# Tuning a minibinder for a sigma-70 region 4 protein

An arginine stands out on one helix of this target, with a lysine one turn before it and a leucine one turn after. It belongs to an RNA polymerase sigma-70 region 4 domain-containing protein from Actinomycetes, paired here with a 68-residue helical minibinder.

Target: MELSDDVVRDAAAGDVQATRQVYEALSPRVLGYLRSRGVEDPEGCTSEVFLSLVPRLVGLDGGAAGLRTLAFSIAHARVVDDARRRARRPHVLAYEPEHDDRTSESAEQRAVASVEAERAVRLMQRLGEDQRAVVSLRVVGDLTLEETAQVLGKTVPSVKQLQRRGLERLRELMVAPEVPS

Starting binder: MDFDEIFEEVKDNGSSSFLLLTHLILLAEYDELKDSDDEENSKEKERAPELLQKVKEIFYKRFTGIFI

In silico complex, binder last:
Amino acid sequence: MELSDDVVRDAAAGDVQATRQVYEALSPRVLGYLRSRGVEDPEGCTSEVFLSLVPRLVGLDGGAAGLRTLAFSIAHARVVDDARRRARRPHVLAYEPEHDDRTSESAEQRAVASVEAERAVRLMQRLGEDQRAVVSLRVVGDLTLEETAQVLGKTVPSVKQLQRRGLERLRELMVAPEVPS
Amino acid sequence: MDFDEIFEEVKDNGSSSFLLLTHLILLAEYDELKDSDDEENSKEKERAPELLQKVKEIFYKRFTGIFI
């Protein structure tokens, strides 16, 4: 779960078990980030992120923070590319509940958790683009202010402001959507 | 801000939307506490990382457990 500088160093040296530990530590957060940004195929996109990441582990500087920044910079670039592709198709009914109605314990559990994740993603889609990027990286990606700023090419004060405005917007949407803030 | 009250509400409410909001509130408060020299907040400075970790664990299980 934690990613130590030692594990990152071993992965940078090509150690297979350390590389597996990197994947296990980061892939849930990368996947969650991609889902929160509305990517069409978040699982496939996660795989692509790690295919791009692994060759770049060799000689990586900056330890665990450097690794997180690299991983999420790759993921963010994929979000931008996906958004450009989706802009050519402005409205797509990407999901219909009756399409995926198989009934098994695993499928049922996945369906319930998917509904809750989709509700969170829809709420985040009500944020401005920069607010959503910041909130997604901080909350779902678990990045620091500094790492988030680096991924987005912004200053830390700008990230703090976007985070604050995003929080204010979320409060409006969840508690009293007609109340100004 | 009383972090214990926030944790009890998150634990009981459970929705992904409340977890998102609560997590962001805690992050914003922690960011401000790190920059503060106010000794009156020293107990919260010590407790805030623990609470953030607990909320993160609940949130990530909810958000990412689907895909593991």

All structures and binding outcomes below are computational predictions, plausible guesses rather than measured results. Each mutant is built on the incumbent, the best design so far. Residues are the binder's unless labelled as the target's.

## Arginine in place of Ser16, asparagine in place of Lys56

We'd expect this mutant to bind on par with the starting design, which stays. Neither is placed confidently on the target, so there are no contacts to interpret for these mutations in helices 2 and 3.

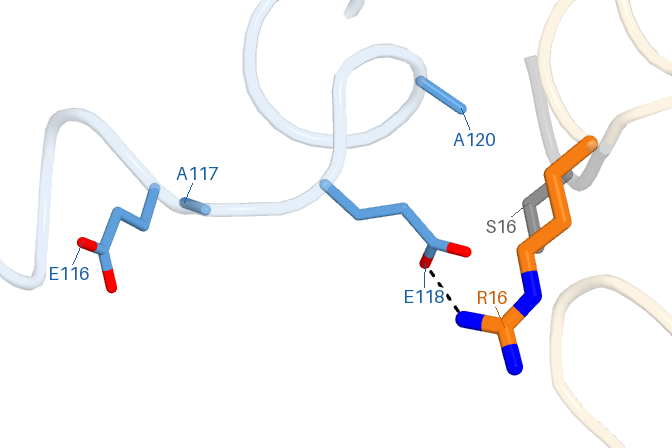
Arginine (orange) in place of Ser16 (gray), with target Glu116, Ala117 and Ala120 (blue). The close-ups each come from a single predicted structure, whose polar contacts are dashed; the text goes by what most predictions agree on, which may be fewer bonds.

## Valine in place of Leu24, lysine in place of Arg62

Next to the incumbent, this mutant is predicted to bind better, and it takes over. A definite binding position emerges, with Val24 on helix 2 against target Leu167 and Leu170. Lys62 on helix 3 makes no lasting contact, which suggests that the smaller valine's fit is what matters, though neither mutation is tested alone.

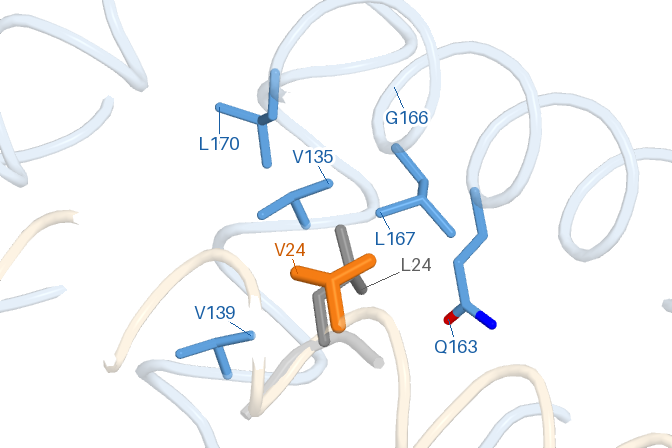
Valine in place of Leu24, with target Val139, Leu167 and Leu170.

## Valine in place of Ser16, aspartate in place of Ala28 and Tyr60

With these mutations, the binder is expected to outbind the incumbent, so all are kept. Val16 trades serine's hydrogen bonding to target Glu116 for packing against target Glu116 and Ala120. Where alanine grazed target Gln163, Asp28 on helix 2 forms a salt bridge with target Arg164, our opening arginine. Asp60 on helix 3 swaps a hydrogen bond to target Val139's backbone for a salt bridge with target Arg29. Matching charges plausibly helps, though no mutation is isolated.

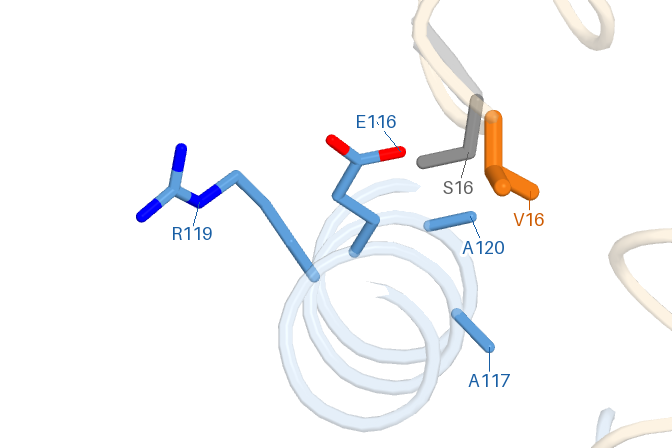
Valine in place of Ser16, with target Glu116 and Ala120.

## Asparagine in place of Ser17, aspartate in place of Glu32

The predicted interface is about as good as the incumbent's, so neither mutation is kept. On helix 2, Asn17 retains serine's contact with target Met174, adds target Arg119 and Leu123, and hydrogen-bonds to target Ala120's backbone, without evident benefit. Asp32 preserves glutamate's salt bridges with target Lys160 and Arg164.

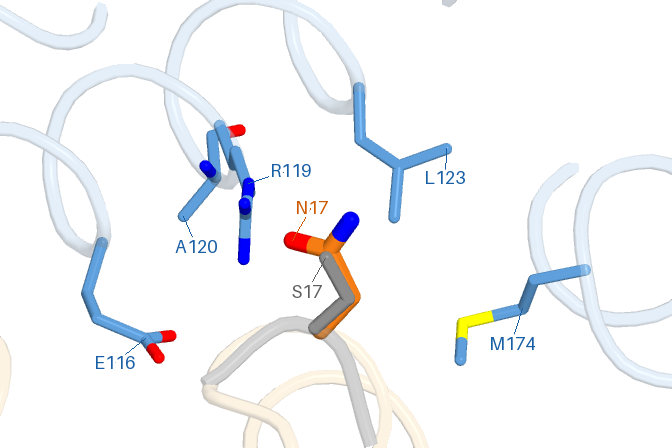
Asparagine in place of Ser17, with target Ala120, Leu123 and Met174.

## Arginine in place of Leu21, proline in place of Val24, glutamate in place of Asp35

We'd expect far weaker binding than the incumbent's, and the mutant is dropped. Leu21 and Val24 had covered the patch around target Leu167, Leu170 and Met174, while Asp35 paired with target Lys160. Now the binder has no reliable placement. Proline may distort helix 2, and arginine probably suits the greasy patch poorly.

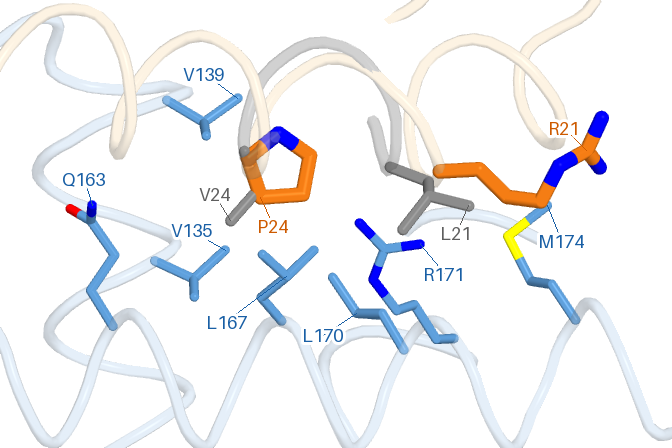
Arginine and proline in place of Leu21 and Val24, overlaid on the earlier pose, with target Leu167, Leu170 and Met174.

## Tyrosine in place of Phe59, valine in place of Thr64

This mutant is modelled to bind worse than the incumbent, which stays. On helix 3, Phe59 rested against target Val139, which tyrosine only brushes. Val64 gives up threonine's packing against target Pro28 and hardly reaches target Arg29. Either loss could explain the decline.

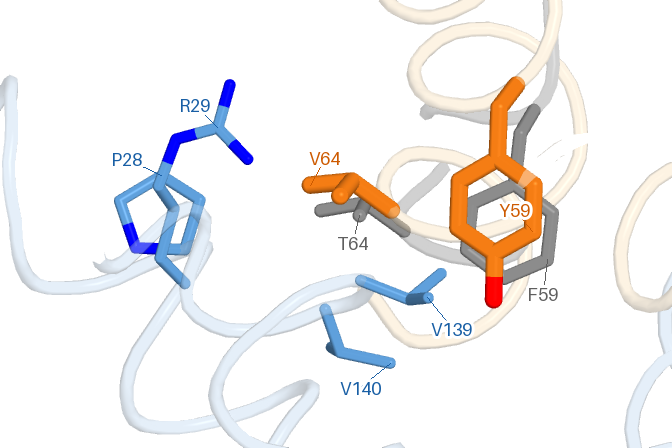
Tyrosine and valine in place of Phe59 and Thr64, with target Pro28, Arg29 and Val139.

## Glutamate in place of Asp28, alanine in place of Phe67

With this pair, the binder is predicted to track the incumbent closely, and neither is kept. Glu28 exchanges the salt bridge with target Arg164 for hydrogen bonds to that residue's backbone and target Gln163. In the tail loop, Ala67 sheds phenylalanine's contacts with target Arg35, Ala117 and Val121, so that ring seems dispensable here.

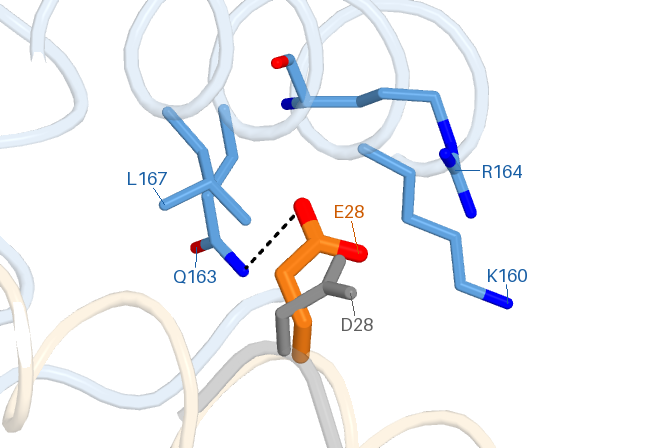
Glutamate in place of Asp28, with target Gln163 and Arg164.

## Leucine in place of Ile25, glutamine in place of Glu32

The computed interface roughly equals that of the incumbent, which holds. Leu25 on helix 2 meets target Leu167 as isoleucine did. Neutral Gln32 loses the salt bridges with target Lys160 and Arg164, perhaps offset by new packing between Phe59 and target Val140.

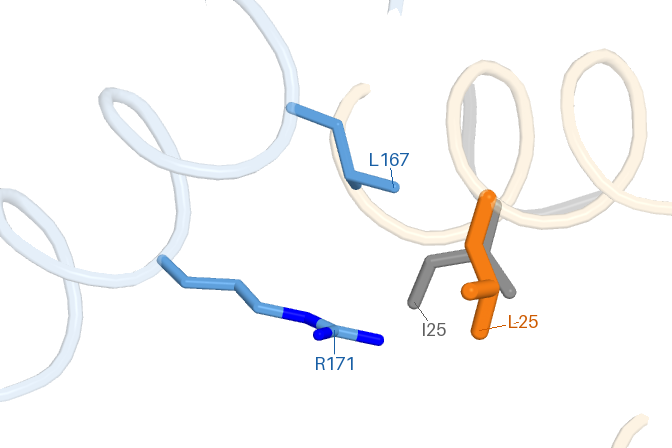
Leucine in place of Ile25, with target Leu167 and Arg171.

## Isoleucine in place of Phe59, tyrosine in place of Ile68

We'd expect weaker binding from this mutant, so the incumbent remains. Ile59 loses hold of target Val139, while Tyr68 at the tail's tip keeps contact with target Pro28 and adds target Arg29. Both mutants lacking Phe59 fare worse, which implicates its ring, though neither changes it alone.

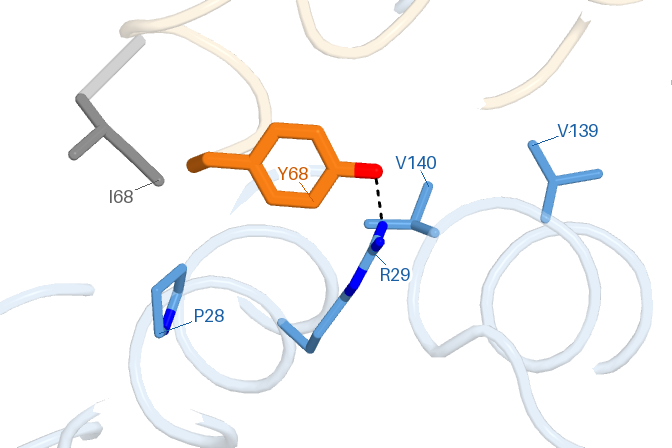
Tyrosine in place of Ile68, the old binder overlaid on the new pose, with target Pro28 and Arg29.

## Histidine in place of Leu20, isoleucine in place of Phe67

Beside the incumbent, this mutant is predicted to bind far worse and is discarded. It no longer docks convincingly. Leu20 on helix 2 had nestled among target Met124, Val139 and Leu170, an unwelcoming place for polar histidine. Since losing Phe67 was tolerated earlier, His20 is the likelier culprit.

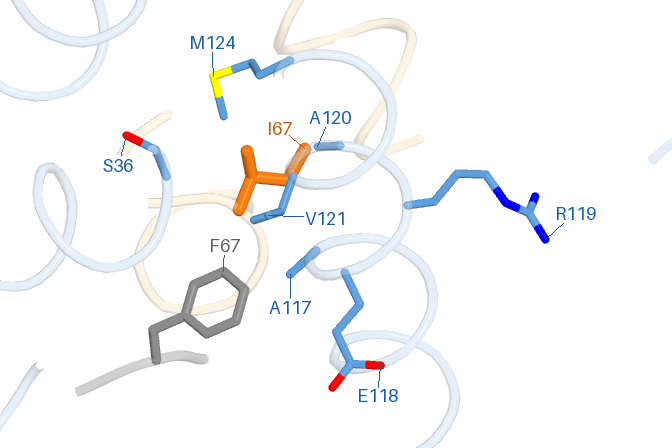
Isoleucine in place of Phe67, overlaid on the earlier pose, with target Ala117 and Val121.

## Asparagine in place of Ser17, leucine in place of Thr64

With these included, the binder is expected to outbind the incumbent, and both carry forward. Asn17 again adds contact with target Leu123 and a hydrogen bond to target Ala120's backbone. Position 64 shifts from target Pro28 to target Arg29, whose long hydrocarbon stem can suit leucine. Asn17 brought no gain alongside Asp32, so Leu64 or the combination may be responsible.

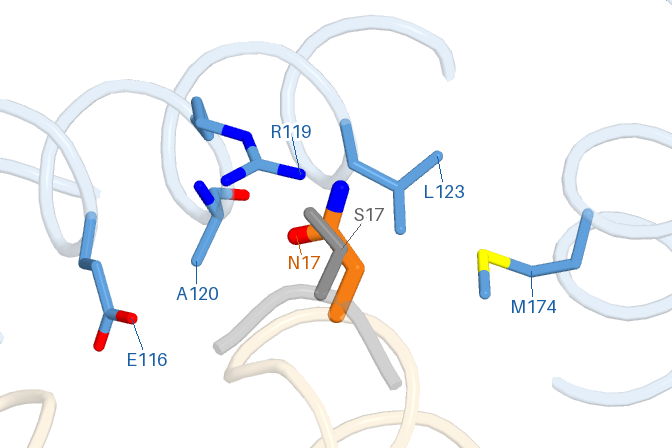
Asparagine in place of Ser17, with target Ala120, Leu123 and Met174.

## Serine in place of Leu27, methionine in place of Glu32

The modelled interface is worse than the incumbent's, and both mutations are dropped. Leu27 on helix 2 lay against target Arg138, which little serine scarcely reaches. Met32 forfeits the salt bridge with target Arg164. Because uncharged Gln32 was tolerated, the missing leucine looks more costly.

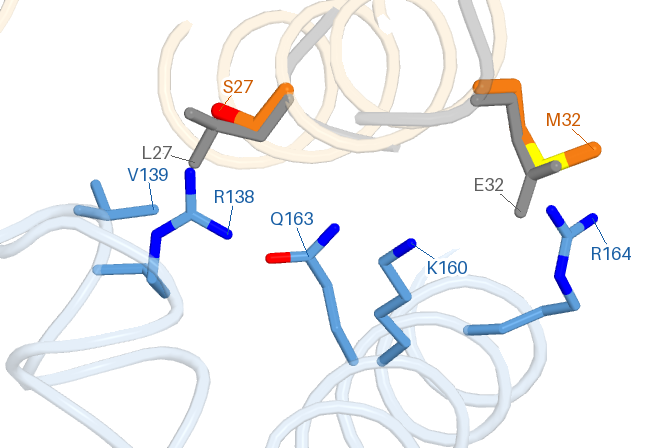
Serine and methionine in place of Leu27 and Glu32, with target Arg138 and Arg164.

## Glutamine in place of Phe18 and His23, tyrosine in place of Ile68

We'd expect stronger binding here, and this mutant becomes the incumbent. The helix 2 glutamines behave like their predecessors, with Gln18 skimming target Met174 and Gln23 resting on target Val139. Ile68 had by now drifted out of steady contact, whereas Tyr68 hydrogen-bonds to target Arg29, which Ile66 also meets. The tail may explain the gain, although Tyr68 was not enough alongside Ile59.

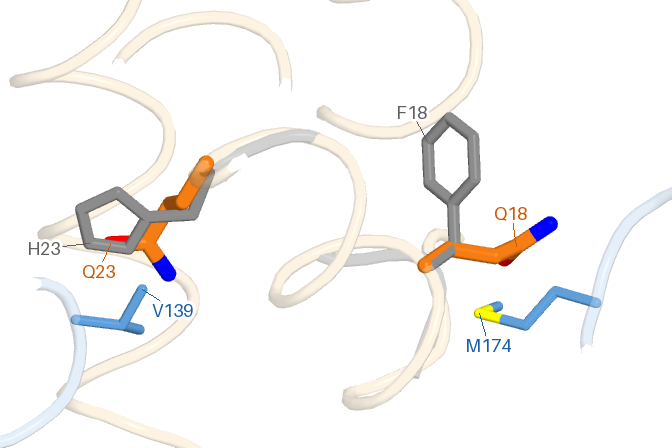
Glutamine in place of His23 and Phe18, with target Val139 and Met174.

## Aspartate in place of Glu32, isoleucine in place of Ala48

This mutant is predicted to bind better than the incumbent and replaces it. Glu32 had come to merely graze target Arg164. Asp32 restores the salt bridges with target Lys160 and Arg164, and Lys34 now pairs with target Glu146. Aspartate may help this time because there are lost bridges to recover. Ile48 on helix 3, like alanine, makes no steady contact but could act indirectly.

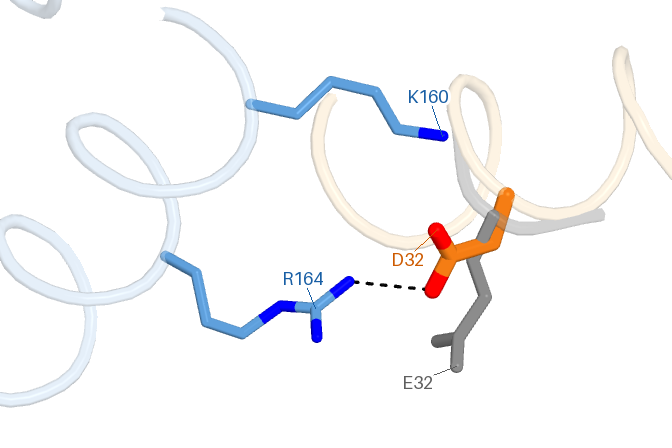
Aspartate in place of Glu32, with target Lys160 and Arg164.

## Glutamate in place of Phe7, isoleucine in place of Val10, alanine in place of Val55

With these mutations, predicted binding stays close to the incumbent's, and none is kept. Positions 7 and 10 on helix 1 and 55 on helix 3 lack stable target contacts before and after, which may be why little changes.

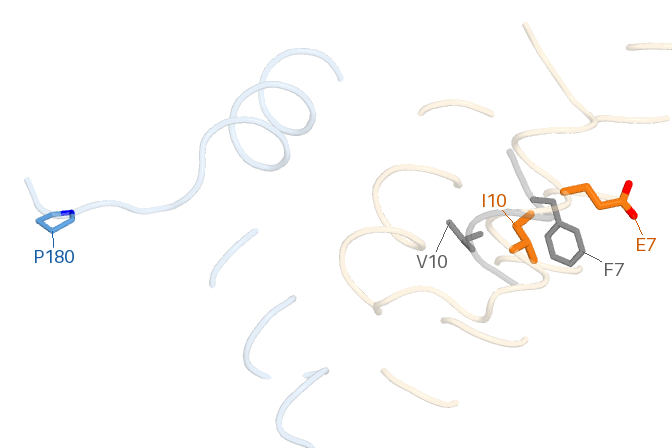
Isoleucine and glutamate in place of Val10 and Phe7, with target Pro180.

## What this target wants

The best design carries Val16, Asn17, Gln18, Gln23, Val24, Asp28, Asp32, Ile48, Asp60, Lys62, Leu64 and Tyr68. It is predicted to bind far better than the start, with a confidently modelled interface.

Final binder: MDFDEIFEEVKDNGSVNQLLLTQVILLDEYDDLKDSDDEENSKEKERIPELLQKVKEIFDKKFLGIFY

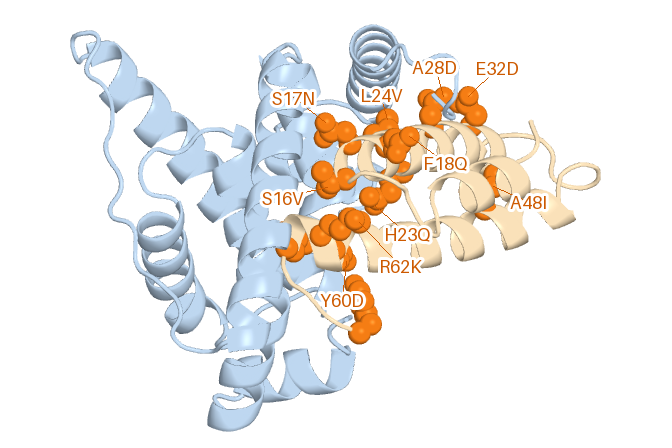
The final complex, with the target pale blue, the binder pale orange and mutated side chains as orange spheres.

The predictions favor a nonpolar center: Leu20, Leu21 and a compact Val24 against target Met124, Val139, Leu167, Leu170 and Met174, with Leu27 along target Arg138. Helix 3 adds aromatic rings, Phe59 on target Val139 and Val140, and Phe63 around target Val121 and Met124.

At the edges, they favor aspartates facing positive charges: 28, 32 and 35 toward target Lys160 and Arg164, 31 toward target Arg138, and 60 toward target Arg29. That last arginine also takes packing from Leu64 and a hydrogen bond from Tyr68, while Asn17 bonds to target Ala120's backbone.

Because the mutations come in groups, the warnings are inferences: avoid proline within helix 2, polar or charged residues at 20 and 21, a small residue at 27, and replacing Phe59.